# Designing a minibinder for a Flavobacteriaceae STAS/SEC14 protein

The target is a STAS/SEC14 domain-containing protein from Flavobacteriaceae.

Target sequence: MGIINYFDLEDSELFVFDEFISNQIKEGVVIEPKHNELLNEYIQKLFSGKNMVYVSNRAKSYSVNPMIYTEAQKIPNLVAIAMIPDTALMRKNAEFEKEFYDKPYAIFENLNDAIRWVHQIVSKENAKDDVAREKNLKQGSESK

Starting binder: MTKKDRELLARARELLSAYLEIRGPDYEVVLHDSNGEPAPEEDKRIERELNRFVRRVHRRLRA

Every structure and outcome here is a computed prediction, not a laboratory measurement.

## The binder's strand and helices

Design 1 makes the replacement L31F in the binder's strand, where leucine rests against target Y6. With this replacement, the complex is predicted to form far more readily. Phenylalanine meets the same tyrosine, perhaps with a better fit, and binder R11 gains a hydrogen bond to the backbone of target E13. This becomes the working design, the base for further replacements.

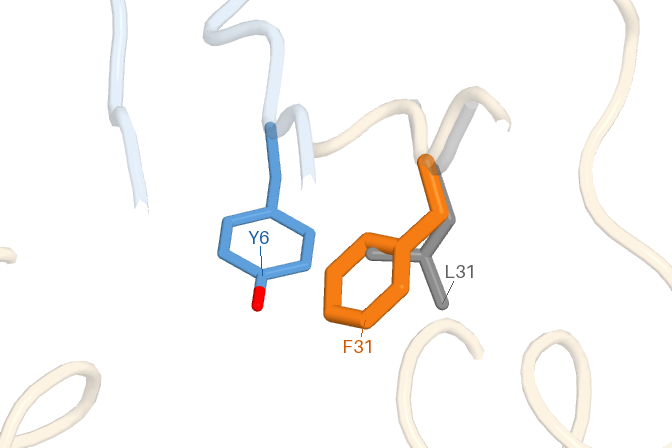
L31F beside target Y6, with the old side chain gray, the new one orange and the target blue. Here and below, any dashes link polar atoms that lie close in one sampled model; a bond that most other predictions lack is treated as absent in the text.

Design 2 combines A18V, Y27R and F31V. Binder A18, in the first helix, grazes target L111, N112 and I115; the strand's Y27 touches target G2 and I4 and hydrogen-bonds to D18; binder F31 meets target Y6. Under these replacements, the predicted interaction is essentially undisturbed, and the working design stays. Valine 18 sits more snugly, arginine forms a salt bridge with target D18, and valine 31 still reaches target Y6. Gains and losses may cancel, but a ring at 31 is evidently not indispensable.

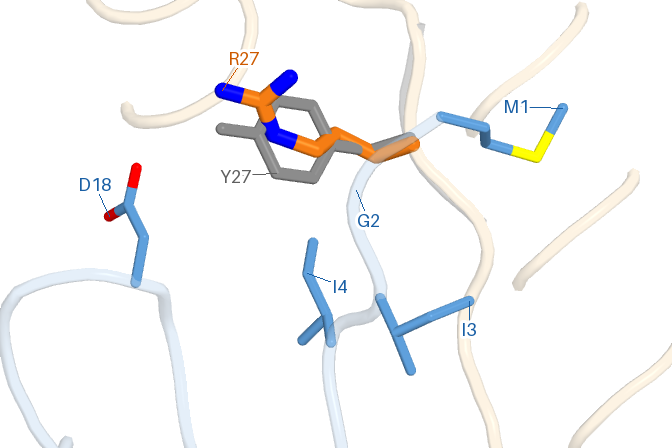
Y27R near target G2, I4 and D18.

Design 3 tries L16I in the first helix, where leucine contacts target I4. The predicted consequence is weakened binding. Isoleucine only brushes that residue, so its branched shape may fit less well in these surroundings.

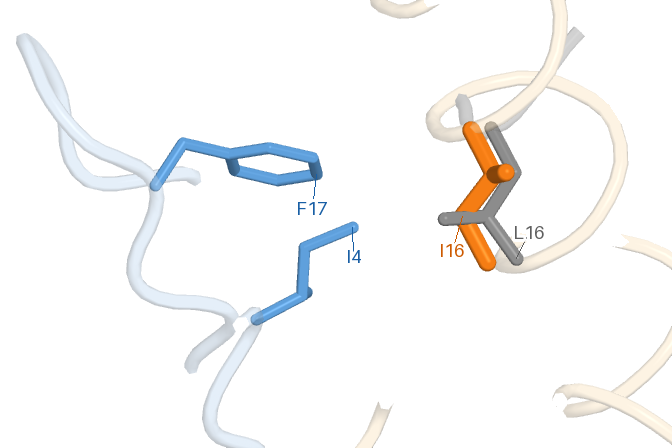
L16I with target I4 and F17.

Design 4 makes I46V in the second helix, at a residue with no lasting target contact. What this does to predicted binding is weaken it. Valine also stays clear of the target, so direct contacts do not explain the result; the missing methyl group might matter within the binder's own fold.

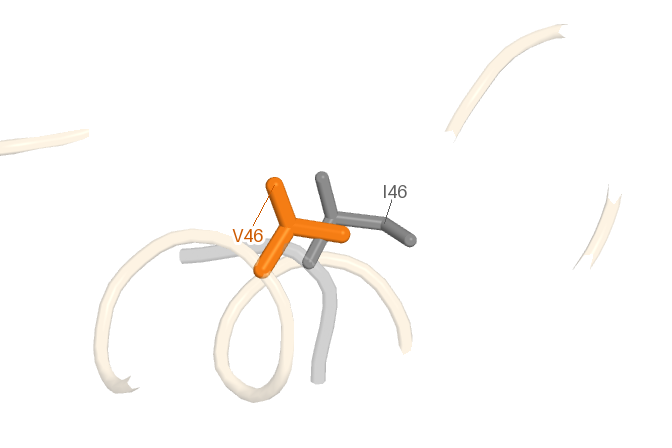
I46V, with no target residue near enough to draw.

Design 5 pairs Y27F with S34D. Binder Y27 hydrogen-bonds to target D18, while S34, in the loop after the strand, makes a backbone hydrogen bond to target Y42. The predicted effect on binding is negative. Phenylalanine keeps target G2 and I4 but loses D18, and aspartate gives up the loop's bond for glancing contacts with target D8, L9 and Y42. Placing an acid near target D8 may hurt, though neither replacement is tested alone.

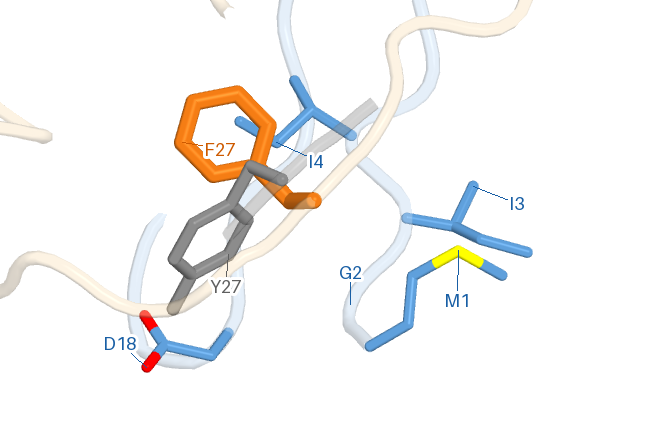
Y27F near target G2, I4 and D18.

## The first helix, the strand and its adjoining loop

Design 6 brings L15I and E28V. Binder L15 lies against target F15, S22 and L111, and binder E28 touches target M1 while pairing with the backbone of G2 and I4. If the binder takes both, the complex is expected to form less readily. Valine preserves the pairing and adds target I3, whereas isoleucine trades target S22 for F17, and binder L8 loses target F15. Branching close to the backbone may unsettle the helix, but either replacement could be responsible.

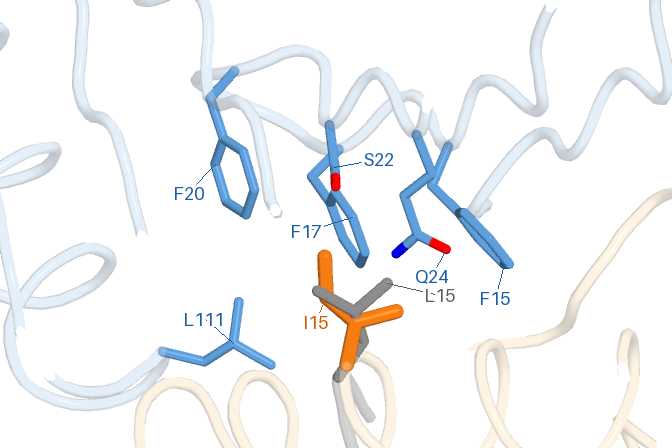
L15I among target F15, F17, S22 and L111.

Design 7 introduces N35F at a loop position that makes no consistent contact with the target. Due to this replacement, the modelled interaction is undermined. The ring reaches target F7, Y42, K45 and L46, so the contacts alone do not account for the loss. Possibly the loop needs a conformation that asparagine adopts more easily.

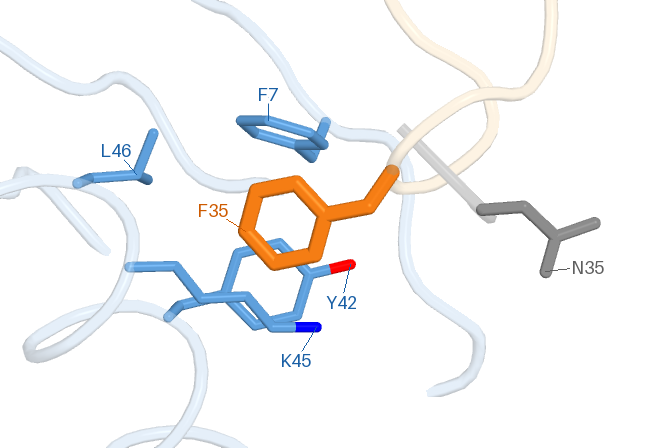
N35F with target F7, Y42, K45 and L46.

Design 8 tries A12T, where the first helix's alanine sits against target F15. The computed consequence is weakened binding. Threonine still touches the ring, but neighboring binder R11 loses its contact with target F15 and its hydrogen bonds to the backbone of target E13 and S22. There is probably little room beyond a methyl group here.

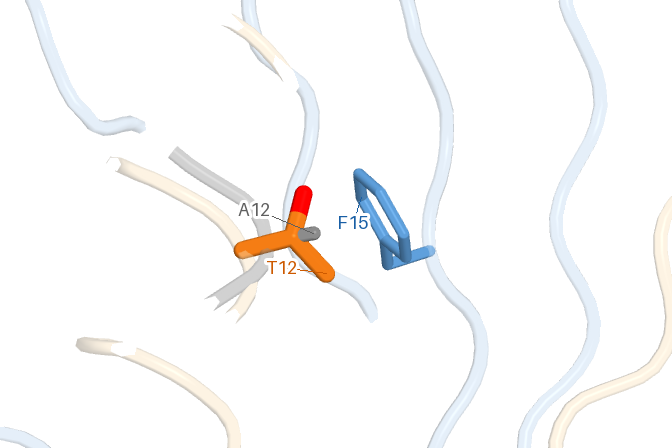
A12T beside target F15.

Design 9 combines K4A, D26E and V30N. In the first helix, K4 forms a salt bridge with target D8. In the strand, D26 pairs with the backbone of target G2, and V30 with that of target I4 and Y6 while touching I3. What the trio does to predicted binding is weaken it greatly. The backbone pairing survives, but the salt bridge disappears and a polar asparagine, a poorer strand former than valine, now faces target I3. Both are plausible costs that this design cannot separate.

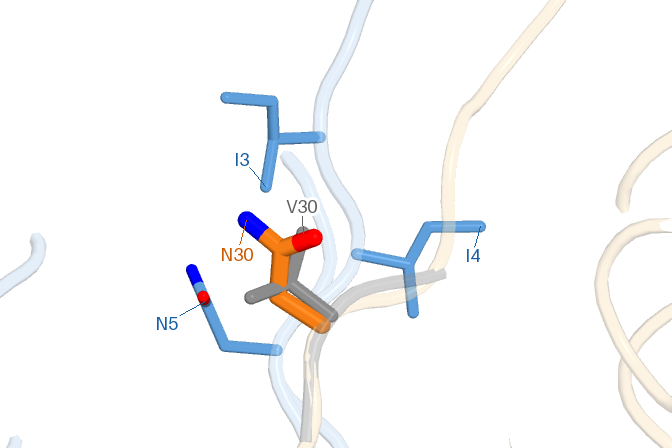
V30N with target I3, I4 and N5.

Design 10 makes E7W, Y27H and H32W. Binder E7 forms a salt bridge with target K60, binder Y27 bonds to target D18, and the strand's H32 touches target N5 and F7, with hydrogen bonds to N5 and the Y6 backbone. The predicted effect on binding is about neutral, so the working design still carries only L31F. Tryptophan 32 keeps histidine's contacts, tryptophan 7 leans on target K60, and histidine 27 holds target G2 and I4 without D18. These positions appear to have some latitude.

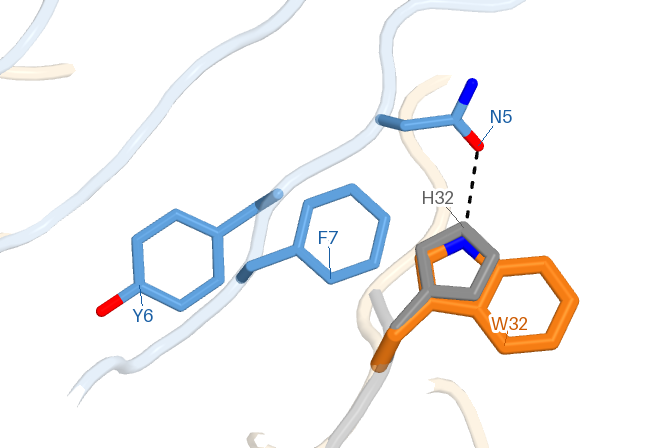
H32W with target N5, Y6 and F7.

## Along the first helix and into the turn

Design 11 combines L16I, I22E and S34A. Binder L16 touches target I4, binder I22 lies against target N112, I115 and R116, and binder S34 makes its backbone bond to target Y42. With these replacements, the complex is predicted to form more readily, and all three enter the working design. Glutamate adds a salt bridge to target R116 and a hydrogen bond to N112, alanine keeps the loop's bond and adds target L9, and isoleucine contacts target I4. Since L16I alone is unfavorable, the gain probably comes from one or both of its companions.

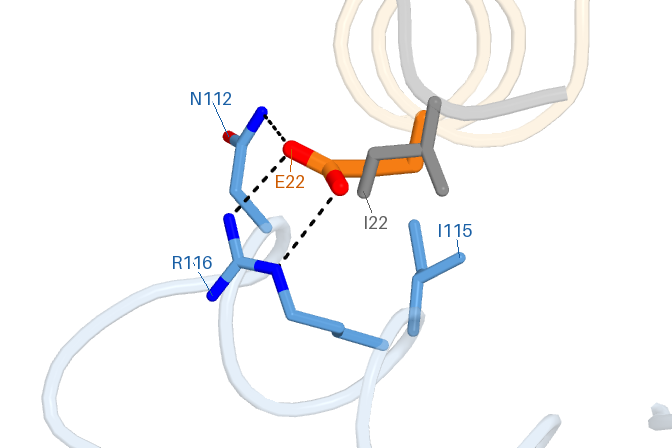
I22E with target N112, I115 and R116.

Design 12 makes A12E at the alanine facing target F15. Due to this replacement, the predicted interaction is undermined. Glutamate brings its negative charge close to target E13, and binder L15 loses target F15 and S22. Repulsion may contribute, but uncharged threonine also does poorly, which suggests crowding as the shared problem.

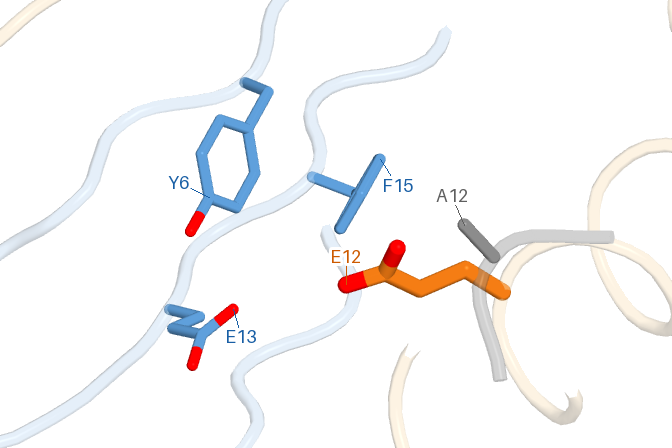
A12E with target Y6, E13 and F15.

Design 13 pairs E22T with H32F. Binder E22 bonds to target N112 and R116, and binder H32 engages target N5, Y6 and F7. The predicted consequence is severely weakened binding. Threonine stays in contact but makes neither polar bond, while phenylalanine merely touches target N5, losing F7 and the hydrogen bonds. Unlike histidine and tryptophan, it has no ring NH to donate, which may matter, although the loss could arise at either site.

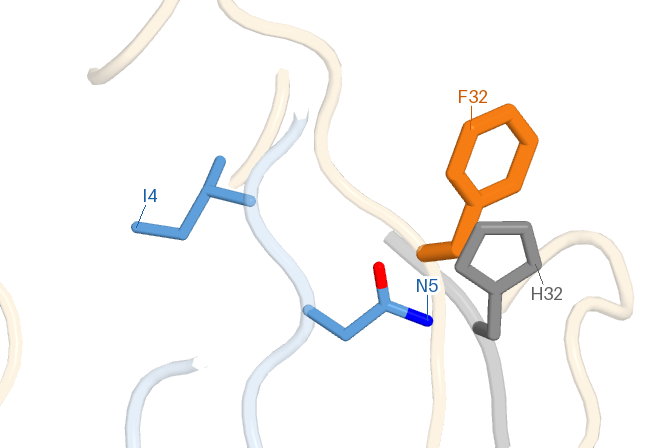
H32F near target I4 and N5, with the old binder overlaid on the new pose.

Design 14 makes L20M in the first helix and P25G in the turn before the strand; neither original residue keeps contact with the target. What the pair does to predicted binding is strengthen it, and both join the working design. The new residues also stay off the target, but target D18 changes partners, leaving binder Y27 for a hydrogen bond with binder Y19 and a salt bridge with binder R23. A more flexible turn or altered internal packing may let the helix settle better.

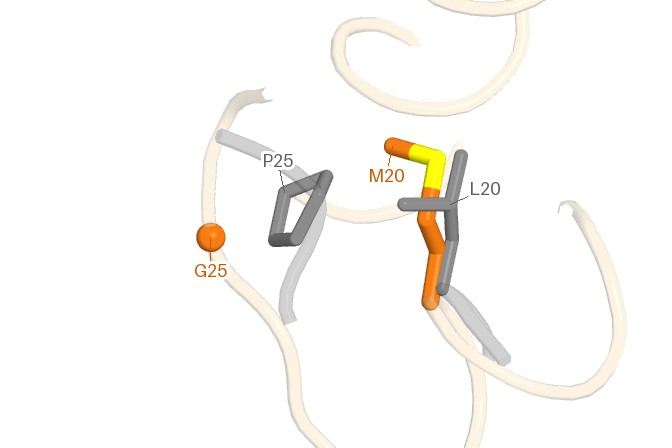
L20M and P25G, with no target residue close enough to show.

## Side chains facing the target's strands

Design 15 tries Y27T, where tyrosine now rests on target G2 and I4. The effect on computed binding is negative. Threonine keeps only target I4. Arginine and histidine both reach target G2 in designs that hold level, so reach may matter more here than a bond to target D18.

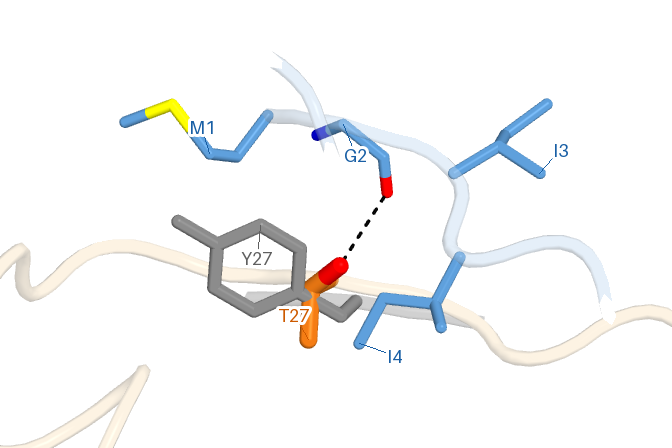
Y27T beside target M1, G2, I3 and I4.

Design 16 combines R11Q and Y19I. Binder R11 forms a salt bridge with target E13 and a hydrogen bond with Q24; binder Y19 lies among target F17, F20 and I115 and bonds to D18. If the binder takes both, the complex is predicted to form less readily. Glutamine only touches target Q24, and isoleucine retains just target F17 and F20. The shorter side chains give up polar bonds, a likely cost that cannot be assigned to either alone.

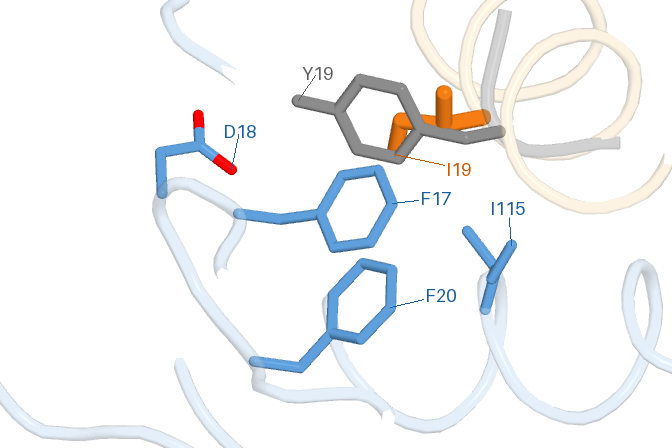
Y19I among target F17, D18, F20 and I115.

Design 17 makes E28Y at a strand residue paired with target G2 and I4. Under this replacement, the modelled interaction is largely undisturbed, and the working design keeps glutamate. Tyrosine adds contact with target M1 and preserves the pairing, suggesting that this position works mainly through its backbone.

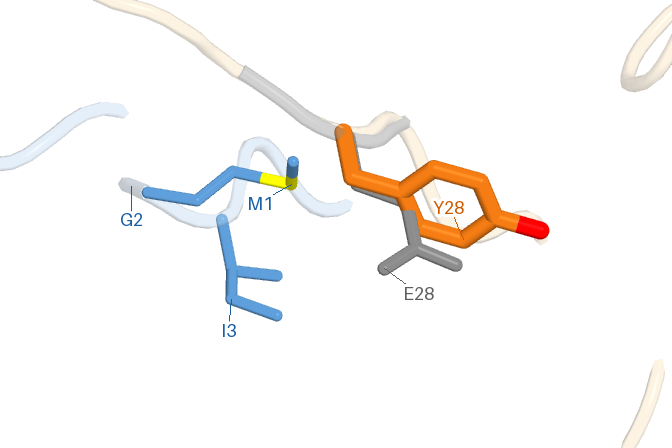
E28Y near target M1, G2 and I3.

Design 18 tries L15A, where leucine nestles among target F15, F17, S22 and L111. The predicted consequence is weakened binding, so leucine stays. Alanine reaches only target F15, probably leaving a largely hydrophobic hollow unfilled.

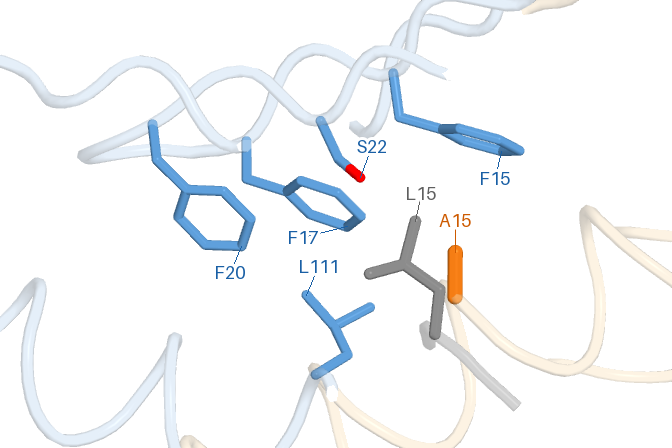
L15A among target F15, F17, S22 and L111.

## The whole interface

The best overall is design 14, which carries L16I, L20M, I22E, P25G, L31F and S34A. It is predicted to bind far better than the starting binder, with a confidently modelled interface.

Final binder: MTKKDRELLARARELISAYMEERGGDYEVVFHDANGEPAPEEDKRIERELNRFVRRVHRRLRA

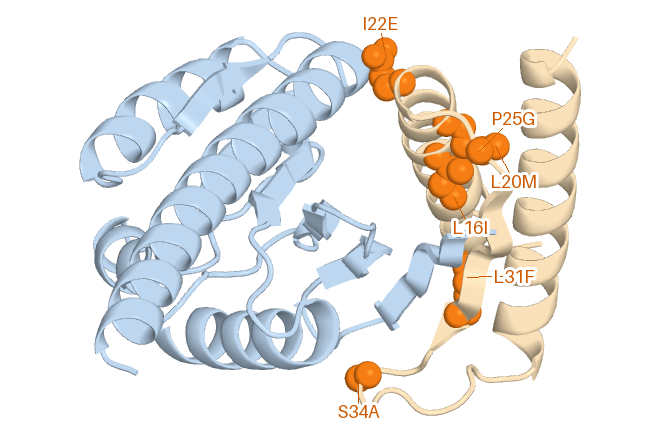
The final complex, with the target pale blue, the binder pale orange and side chains that differ from the start as orange spheres.

The predictions favor a binder strand whose positions 26, 28, 30 and 32 pair with the target backbone from G2 to D8. Phenylalanine at binder 31, against target Y6, gives the only gain traced to a single replacement. Less certainly, they favor a long side chain at 27, valine at 30, a hydrogen-bonding ring at 32 and a small, uncharged residue at 34.

On the binder's first helix, they favor alanine at 12 and leucine at 15 against target F15, with tyrosine at 19 spanning target F17, F20 and I115. Complementary charges border this patch: binder R11 faces target E13, binder E22 faces target R116, and binder R23 faces target D18 and E19. Methionine 20 and glycine 25 are favored as a pair, apparently indirectly.

In the binder, the predictions argue against enlarging position 12, shortening 15 or 27, placing phenylalanine at 35, or trimming I46, even though it lies off the interface. Combinations that strip polar bonds from the interface also tend to be costly.